Colicin-D from Serratia rubidaea belongs to the colicins, protein toxins that bacteria use against their rivals. The site in question pairs a largely hydrophobic helical surface with a neighboring polar loop, and the binder is a nanobody.

The target sequence, possibly a single domain of the protein: MSNERNGGDQPGNELGWYAYPGDSQNAERELGKRLDKKFKHAAEFGIADTQKNHAALIKFRDAVTAHLTDRDTIKWGTYLPIKDSTVFFNTKTKNVVVLSGDNHFVSGWRLQEGTQQYKKCIEQGILG

The starting nanobody: QVQLVESGGGLVQAGGSLRLSCAASGRTISPGTMAWFRQAPGKEREFVAAVTGRGSTYYADSVKGRFTISRDNAKNTVFLQMNSLKPEDTAVYYCAAQVFVLPVRSPEDYHYWGQGTQVTVSS

Backbone model:
């Protein structure tokens, strides 16, 4: 039973905290919204599609899954905008995927070596 | 790579109870949702129950009120208490885990699977 109609609020820095993994359709809808919002990063995960449609979002979802199950991905760091978040860093691709404390997908992108973001993440476990 | 190991299956008379356990081991990525699916001979694998990392639970209509899913967050172990068992519950029961939140009822959305444990309910 879904009770989120009045609980829906600001999507920004609290998105992962208020997302309910309700029935299957609620979870799929929320993930789809996040993948859609973050599709600008899909190319960094090897997605060649330039048009954002359902098929491309499925490819992006599958790329997130591949990242999280890859043996070179390590749990390392926290993403500052999301309290209790976890960064999953792949030592080969240099990609990160961020999950909320409830394991909802937040975002993912490739860290650019030589940037302050990269150095801070690698050296201090702080992304953001 | 996460390994899931089920235990607790067996033969039981209709009306009886069994408790299944599934322990996750391997990499330290905590699984999000853990679930039980079952498959009877000649049928597709079907959803039984799921529990999220925060403890929200979901059940197939056919088991609601008879089965209870729970988890031990410290040990990454999920349990399925099966009461009032019926012959129709006879199946291989599989434990499954997601690495991030996805719809809970579709087997395609689970990333790690156990080898299954047989439950046989005699009339």
């Amino acid at each position: 039973m879904s009770n989120e109609r009045n609980g829906g609020d600001q999507p920004g820095n609290e998105l992962g905290w208020y997302a309910y993994p309700g029935d299957s359709q609620n979870a799929e809808r929320e993930l789809g919204k996040r993948l859609d919002k973050k599709f600008k990063h899909a190319a960094e995960f090897g997605i060649a599609d330039t048009q954002k449609n359902h098929a491309a979002l499925i490819k992006f979802r599958d790329a997130v899954t591949a990242h999280l199950t890859d043996r070179d991905t390590i749990k390392w760091g926290t993403y500052l905008p999301i309290k209790d978040s976890t960064v999953f860093f792949n030592t080969k691709t240099k990609n990160v995927v961020v999950l909320s404390g409830d394991n909802h997908f937040v975002s993912g992108w490739r860290l650019q070596e030589g940037t302050q973001q990269y150095k801070k993440c690698i050296e201090q476990g702080i992304l953001g | 790579q996460v390994q899931l190991v089920e235990s607790g299956g067996g033969l039981v008379q209709a009306g009886g109870s069994l408790r299944l356990s599934c322990a996750a081991s391997g990499r330290t990525i905590s699984p999000g949702t853990m679930a039980w699916f079952r498959q009877a001979p000649g049928k597709e694998r079907e959803f039984v129950a799921a529990v999220t990392g925060r403890g929200s639970t979901y059940y197939a209509d056919s088991v609601k009120g008879r089965f209870t899913i729970s988890r031990d967050n410290a040990k990454n172990t999920v349990f399925l208490q099966m009461n009032s068992l019926k012959p129709e519950d006879t199946a291989v029961y599989y434990c499954a885990a997601q690495v991030f939140v996805l719809p809970v009822r579709s087997p395609e959305d689970y990333h790690y699977w156990g080898q299954g444990t047989q439950v046989t309910v005699s009339s």

Every structure and binding effect described here comes from computation, with nothing measured. Residues are numbered sequentially along each chain, without an antibody numbering scheme.

At the start, the binder's Phe100 in CDR3 rests against target Leu31, Val64, Thr65, Leu68 and Leu99. Along the target's loop, binder Val101 pairs backbones with Asn103, and binder Arg54 forms a salt bridge with Asp102. This design serves as the current lead until a variant outperforms it.

The first variant combines P103G and Y112F in CDR3, and predicted binding is essentially unchanged. Proline lay against target Ser24 and Glu28, whereas glycine only grazes Tyr20 and Glu28. Phenylalanine keeps tyrosine's contact with target Thr69. Neither the proline ring nor the tyrosine hydroxyl seems essential, and the starting design stays.

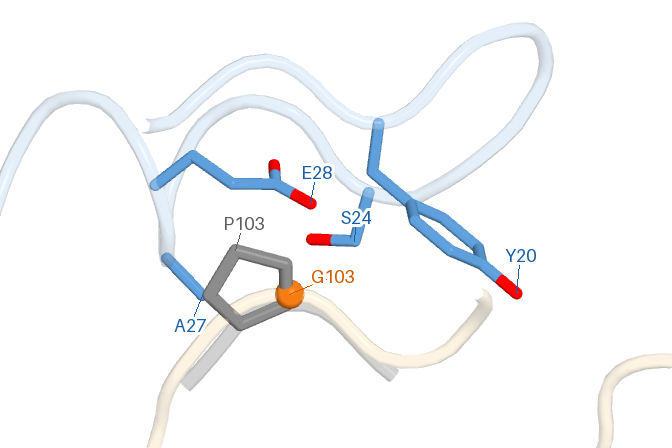
P103G near target Tyr20, Ser24 and Glu28, with the old side chain gray, the new one orange and target residues blue. Dashes in these pictures mark polar contacts in a single prediction; the text goes by what most predictions agree on, which may be fewer bonds.

With F100W and P103R, both in CDR3, the modelled interface improves. Tryptophan retains the hydrophobic contacts of phenylalanine, extends to target Leu35, Arg61 and Phe105, and hydrogen-bonds to Thr65. A larger ring with a polar NH plausibly suits this greasy patch edged by threonine. Binder Arg103 lies along target Trp17, Tyr20 and Glu28, though it also nears the positive Arg61. Either mutation could account for the gain, and both are carried forward.

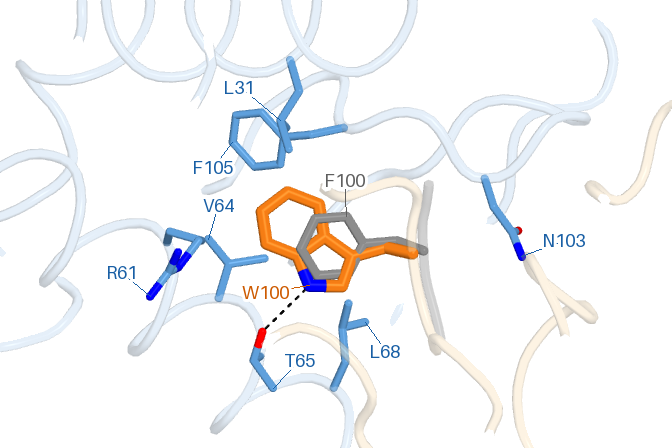
F100W among target Leu31, Arg61, Val64, Thr65, Leu68 and Phe105.

Adding G32A in CDR1 and E108S in CDR3 is computed to be favorable. Glycine hardly reached target Asn103, while alanine, a methyl group larger, settles against it. Binder position 108 has no lasting contact before or after. The added packing is a plausible cause, although the two mutations are not tested separately. Both join the current lead.

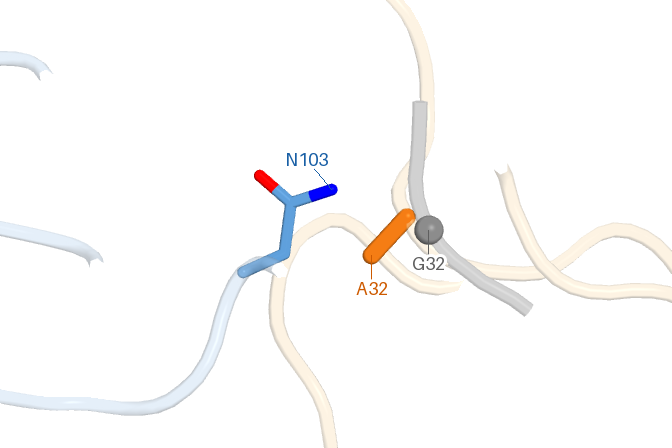
G32A beside target Asn103.

R103D, on its own, makes predicted binding much weaker. The binder's arginine leaned on target Tyr20 and Glu28; aspartate finds no steady partner, and the nanobody shifts. Reversing the charge might seem helpful near target Arg61, but a short acidic side chain probably loses reach and is repelled by Glu28. Arginine stays.

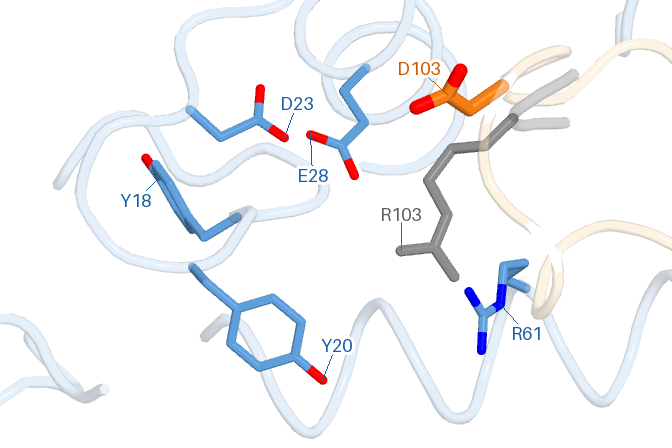
R103D with target Tyr20, Asp23, Glu28 and Arg61.

Pairing W100F with R103D gives a design far less likely to bind, by the model. Phenylalanine still covers the hydrophobic patch but gives up the hydrogen bond to target Thr65 and the contact with Arg61. Aspartate merely brushes target Glu28, and the binder moves. Since R103D is very costly alone, this result says little about the ring swap. Neither mutation is kept.

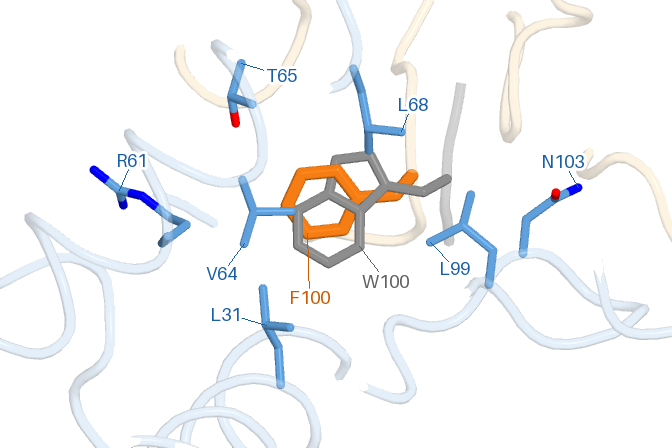
W100F against target Leu31, Val64, Thr65, Leu68 and Leu99.

G53K, in CDR2, makes predicted binding stronger. Where glycine had no stable contact, lysine lies against target Asn103 and hydrogen-bonds both to it and to the backbone of Gly101. Binder Ser30 and Val99 also gain backbone hydrogen bonds to Asn103. The long side chain, tipped with a hydrogen-bond donor, appears to help all three CDRs gather around the target's loop. Lys53 enters the current lead.

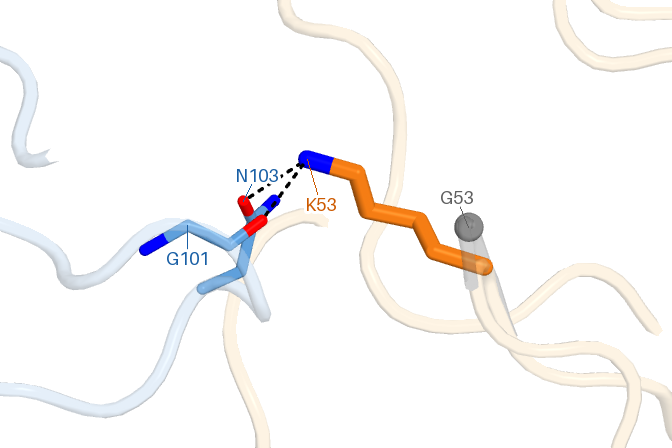
G53K next to target Gly101 and Asn103.

With H111T and Y112R at the end of CDR3, the modelled interface deteriorates sharply. Histidine and tyrosine sat against target Thr65 and Thr69, respectively. Their replacements only skim those threonines, and the binder changes position. Flat rings may cover this side of the helix better than a short threonine and a flexible, charged arginine. The pair is dropped.

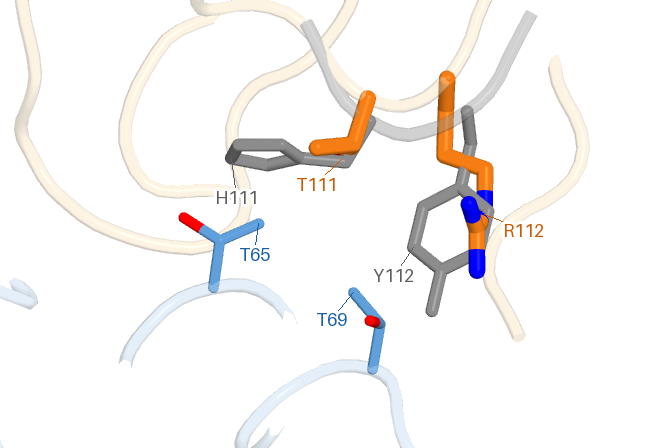
H111T and Y112R alongside target Thr65 and Thr69.

The CDR1 mutations S30A and A32L are computed to be strongly unfavorable. Position 30 loses its backbone hydrogen bond to target Asn103, and leucine makes less contact with that residue than alanine did. In the shifted pose, binder Pro31 picks up a backbone bond to Asn103, but Lys53 loses its own bond there and Ile29 leaves target Phe88. Leucine may be too bulky, though losing serine could also matter. The current lead stands.

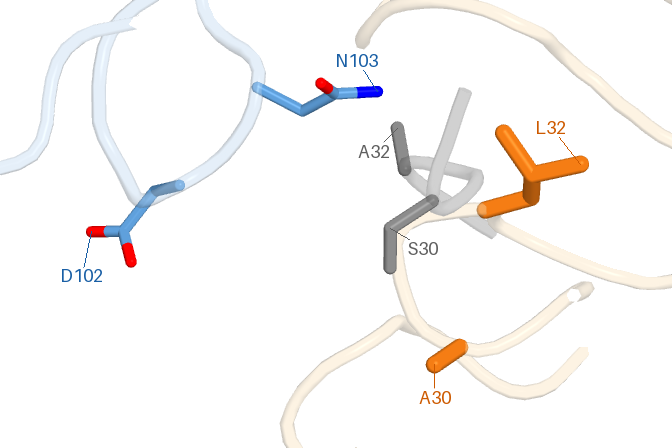
S30A and A32L near target Asp102 and Asn103.

Predicted binding is much weaker with R54Y and Y58F in CDR2. Tyrosine at 54 trades the salt bridge to target Asp102 for a hydrogen bond to its backbone, and position 58 loses a faint contact with target Asp23. As the binder shifts, its Lys53 loses both hydrogen bonds and Ala32 comes away from target Asn103. The charge pair may help hold this region in register, so far as a double mutation can show. Both changes are discarded.

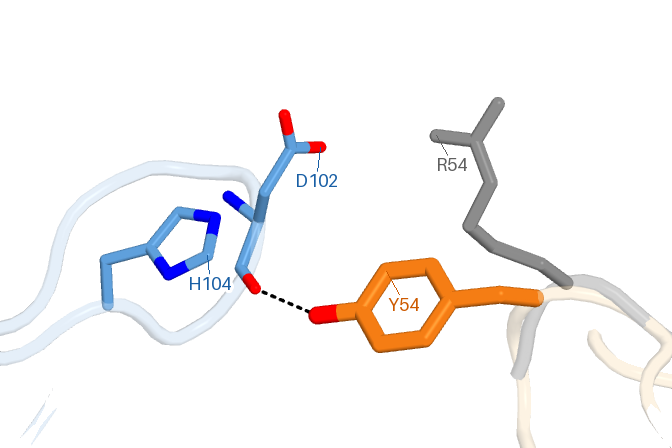
R54Y by target Asp102 and His104, with the old binder overlaid on the new pose.

A variant carrying R105T and D109Y in CDR3 is less likely to bind, by the model. Threonine lightly touches target Tyr20, where arginine had no regular partner. Tyrosine rests on target Arg61 and hydrogen-bonds to it, whereas aspartate scarcely reached it. These added contacts do not explain the decline, and the variant is set aside.

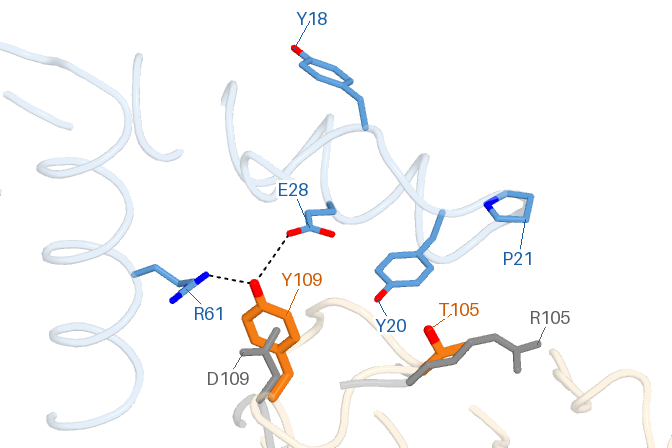
R105T and D109Y near target Tyr20, Glu28 and Arg61.

Combining R54T in CDR2 with H111V in CDR3 is computed to be unfavorable. Threonine still touches target Asp102 but cannot form a salt bridge. Valine keeps histidine's contact with target Thr65 and adds Thr69. The missing charge pair is the likelier cause, consistent with the earlier replacement of binder Arg54. The current lead is retained.

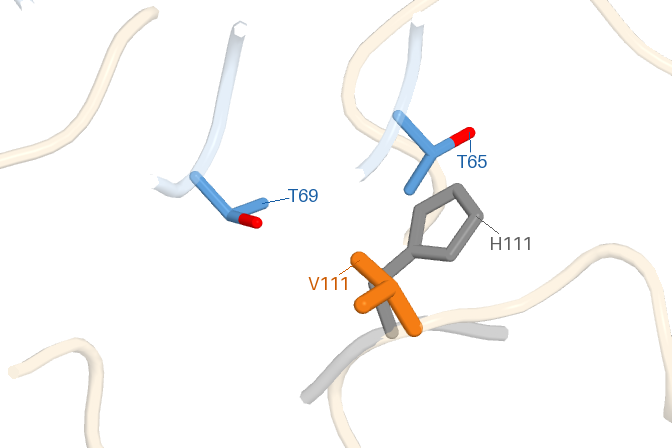
H111V beside target Thr65 and Thr69.

R27K in CDR1 with Y58A in CDR2 leaves predicted binding about level. Lysine lacks arginine's hydrogen bond to the backbone of target Thr73 and just grazes Ile74. Position 58 exchanges a marginal contact with target Asp23 for one with Leu15. Although the binder moves, these peripheral contacts appear dispensable. With no gain, neither mutation is adopted.

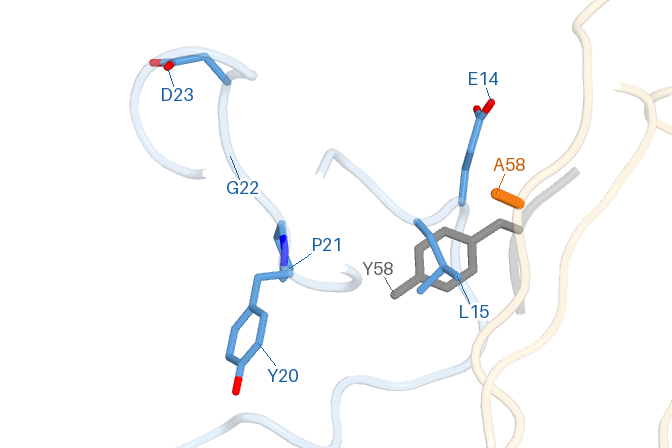
Y58A with target Leu15, Gly22 and Asp23.

The modelled interface deteriorates greatly with I29F in CDR1 and V99S in CDR3. Isoleucine nestled against target Leu68 and Phe88, while phenylalanine makes no consistent contact. Serine preserves the backbone bond to target Asn103 and touches Leu68. That points tentatively to position 29, where a rigid ring may not fit the space a branched chain fills. The variant goes no further.

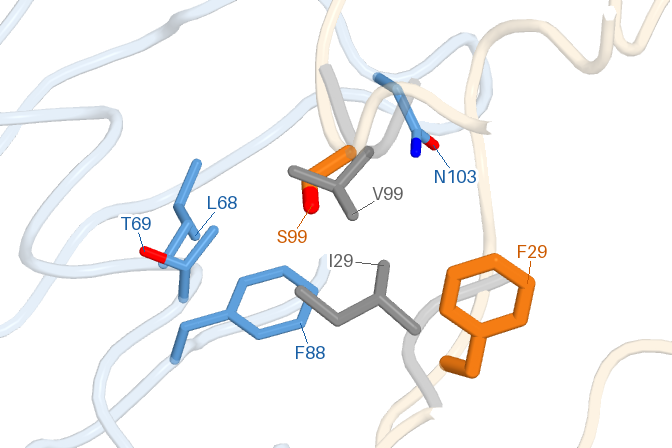
I29F and V99S among target Leu68, Thr69, Phe88 and Asn103.

Y58R in CDR2 plus L102T in CDR3 makes the nanobody far less likely to bind, by the model. Previously, leucine lay against target Leu31 and Arg61, and tyrosine hardly met Asp23. The variant cannot be placed reliably on the target, so its contacts are unknown. A smaller, more polar residue at 102 may weaken hydrophobic packing, but the new charge at 58 could contribute too. Neither is carried forward.

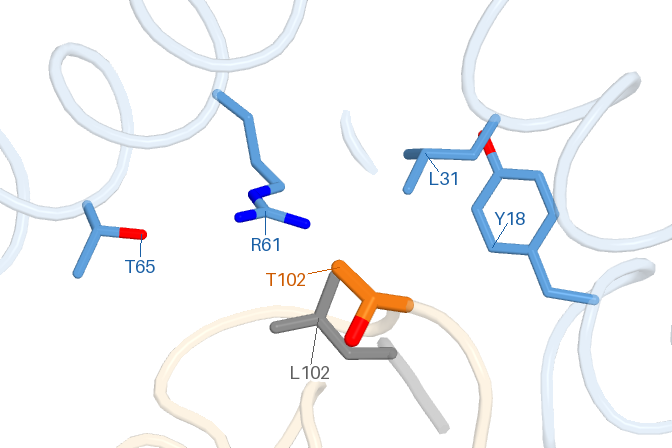
L102T near target Tyr18, Leu31, Arg61 and Thr65.

V101I and L102I, neighbors in CDR3, give much weaker predicted binding. Both keep their target partners: Asn103 and His104 for position 101, Leu31 and Arg61 for 102. Elsewhere, however, binder Ser30 and Val99 lose their backbone bonds to target Asn103, and binder Lys53 loses its bond to Gly101. Small changes in bulk and branching seem to disturb the surrounding network. The current lead holds.

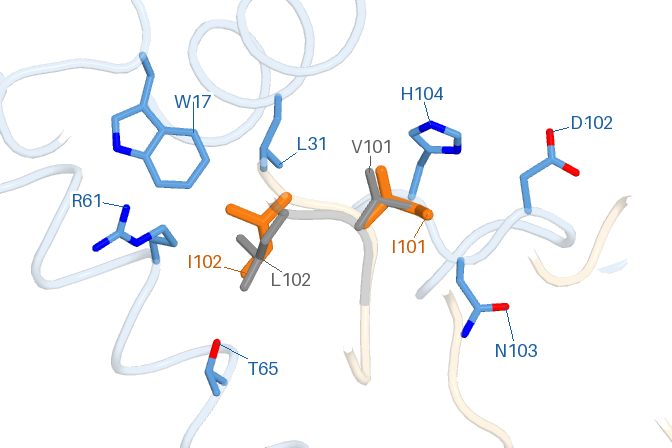
V101I and L102I with target Leu31, Arg61, Asn103 and His104.

The best design overall carries G32A, G53K, F100W, P103R and E108S. Its predicted binding is much stronger than that of the starting nanobody, and its interface is modelled with confidence.

Its sequence: QVQLVESGGGLVQAGGSLRLSCAASGRTISPATMAWFRQAPGKEREFVAAVTKRGSTYYADSVKGRFTISRDNAKNTVFLQMNSLKPEDTAVYYCAAQVWVLRVRSPSDYHYWGQGTQVTVSS

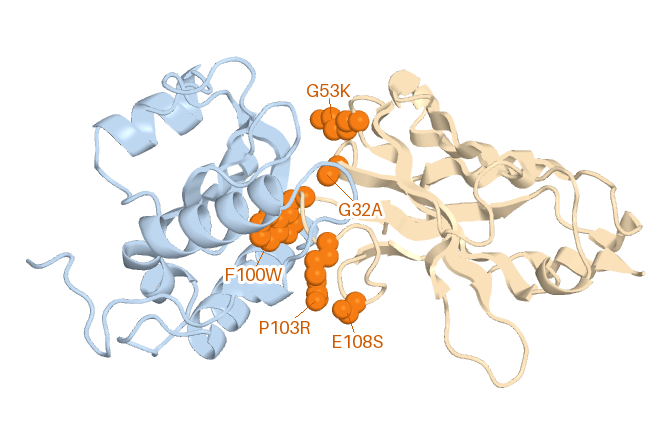
The whole final complex, with the target pale blue, the binder pale orange and side chains that differ from the start as orange spheres.

The predictions favor a binder that covers this target's hydrophobic patch while hydrogen-bonding to its Gly101 to His104 loop. For the patch, they favor a large aromatic at binder position 100, where tryptophan also bonds to target Thr65, supported by binder Leu102 and Ile29. Rings at binder positions 111 and 112 appear to suit the helix's threonines.

At the loop, target Asn103 is the hub. The clearest single gain comes from lysine at binder position 53. The favored arrangement also has backbone bonds from binder Ser30, Val99 and Val101, a small alanine at 32, and Arg54 paired with target Asp102. Binder positions 27 and 58 seem to allow some variation.

The predictions argue most directly against aspartate at binder position 103. Paired mutations also suggest avoiding extra bulk at 29 and 32, loss of the positive charge at 54, and reshaping of 101 and 102, where even conservative swaps can keep their own contacts while nearby hydrogen bonds disappear.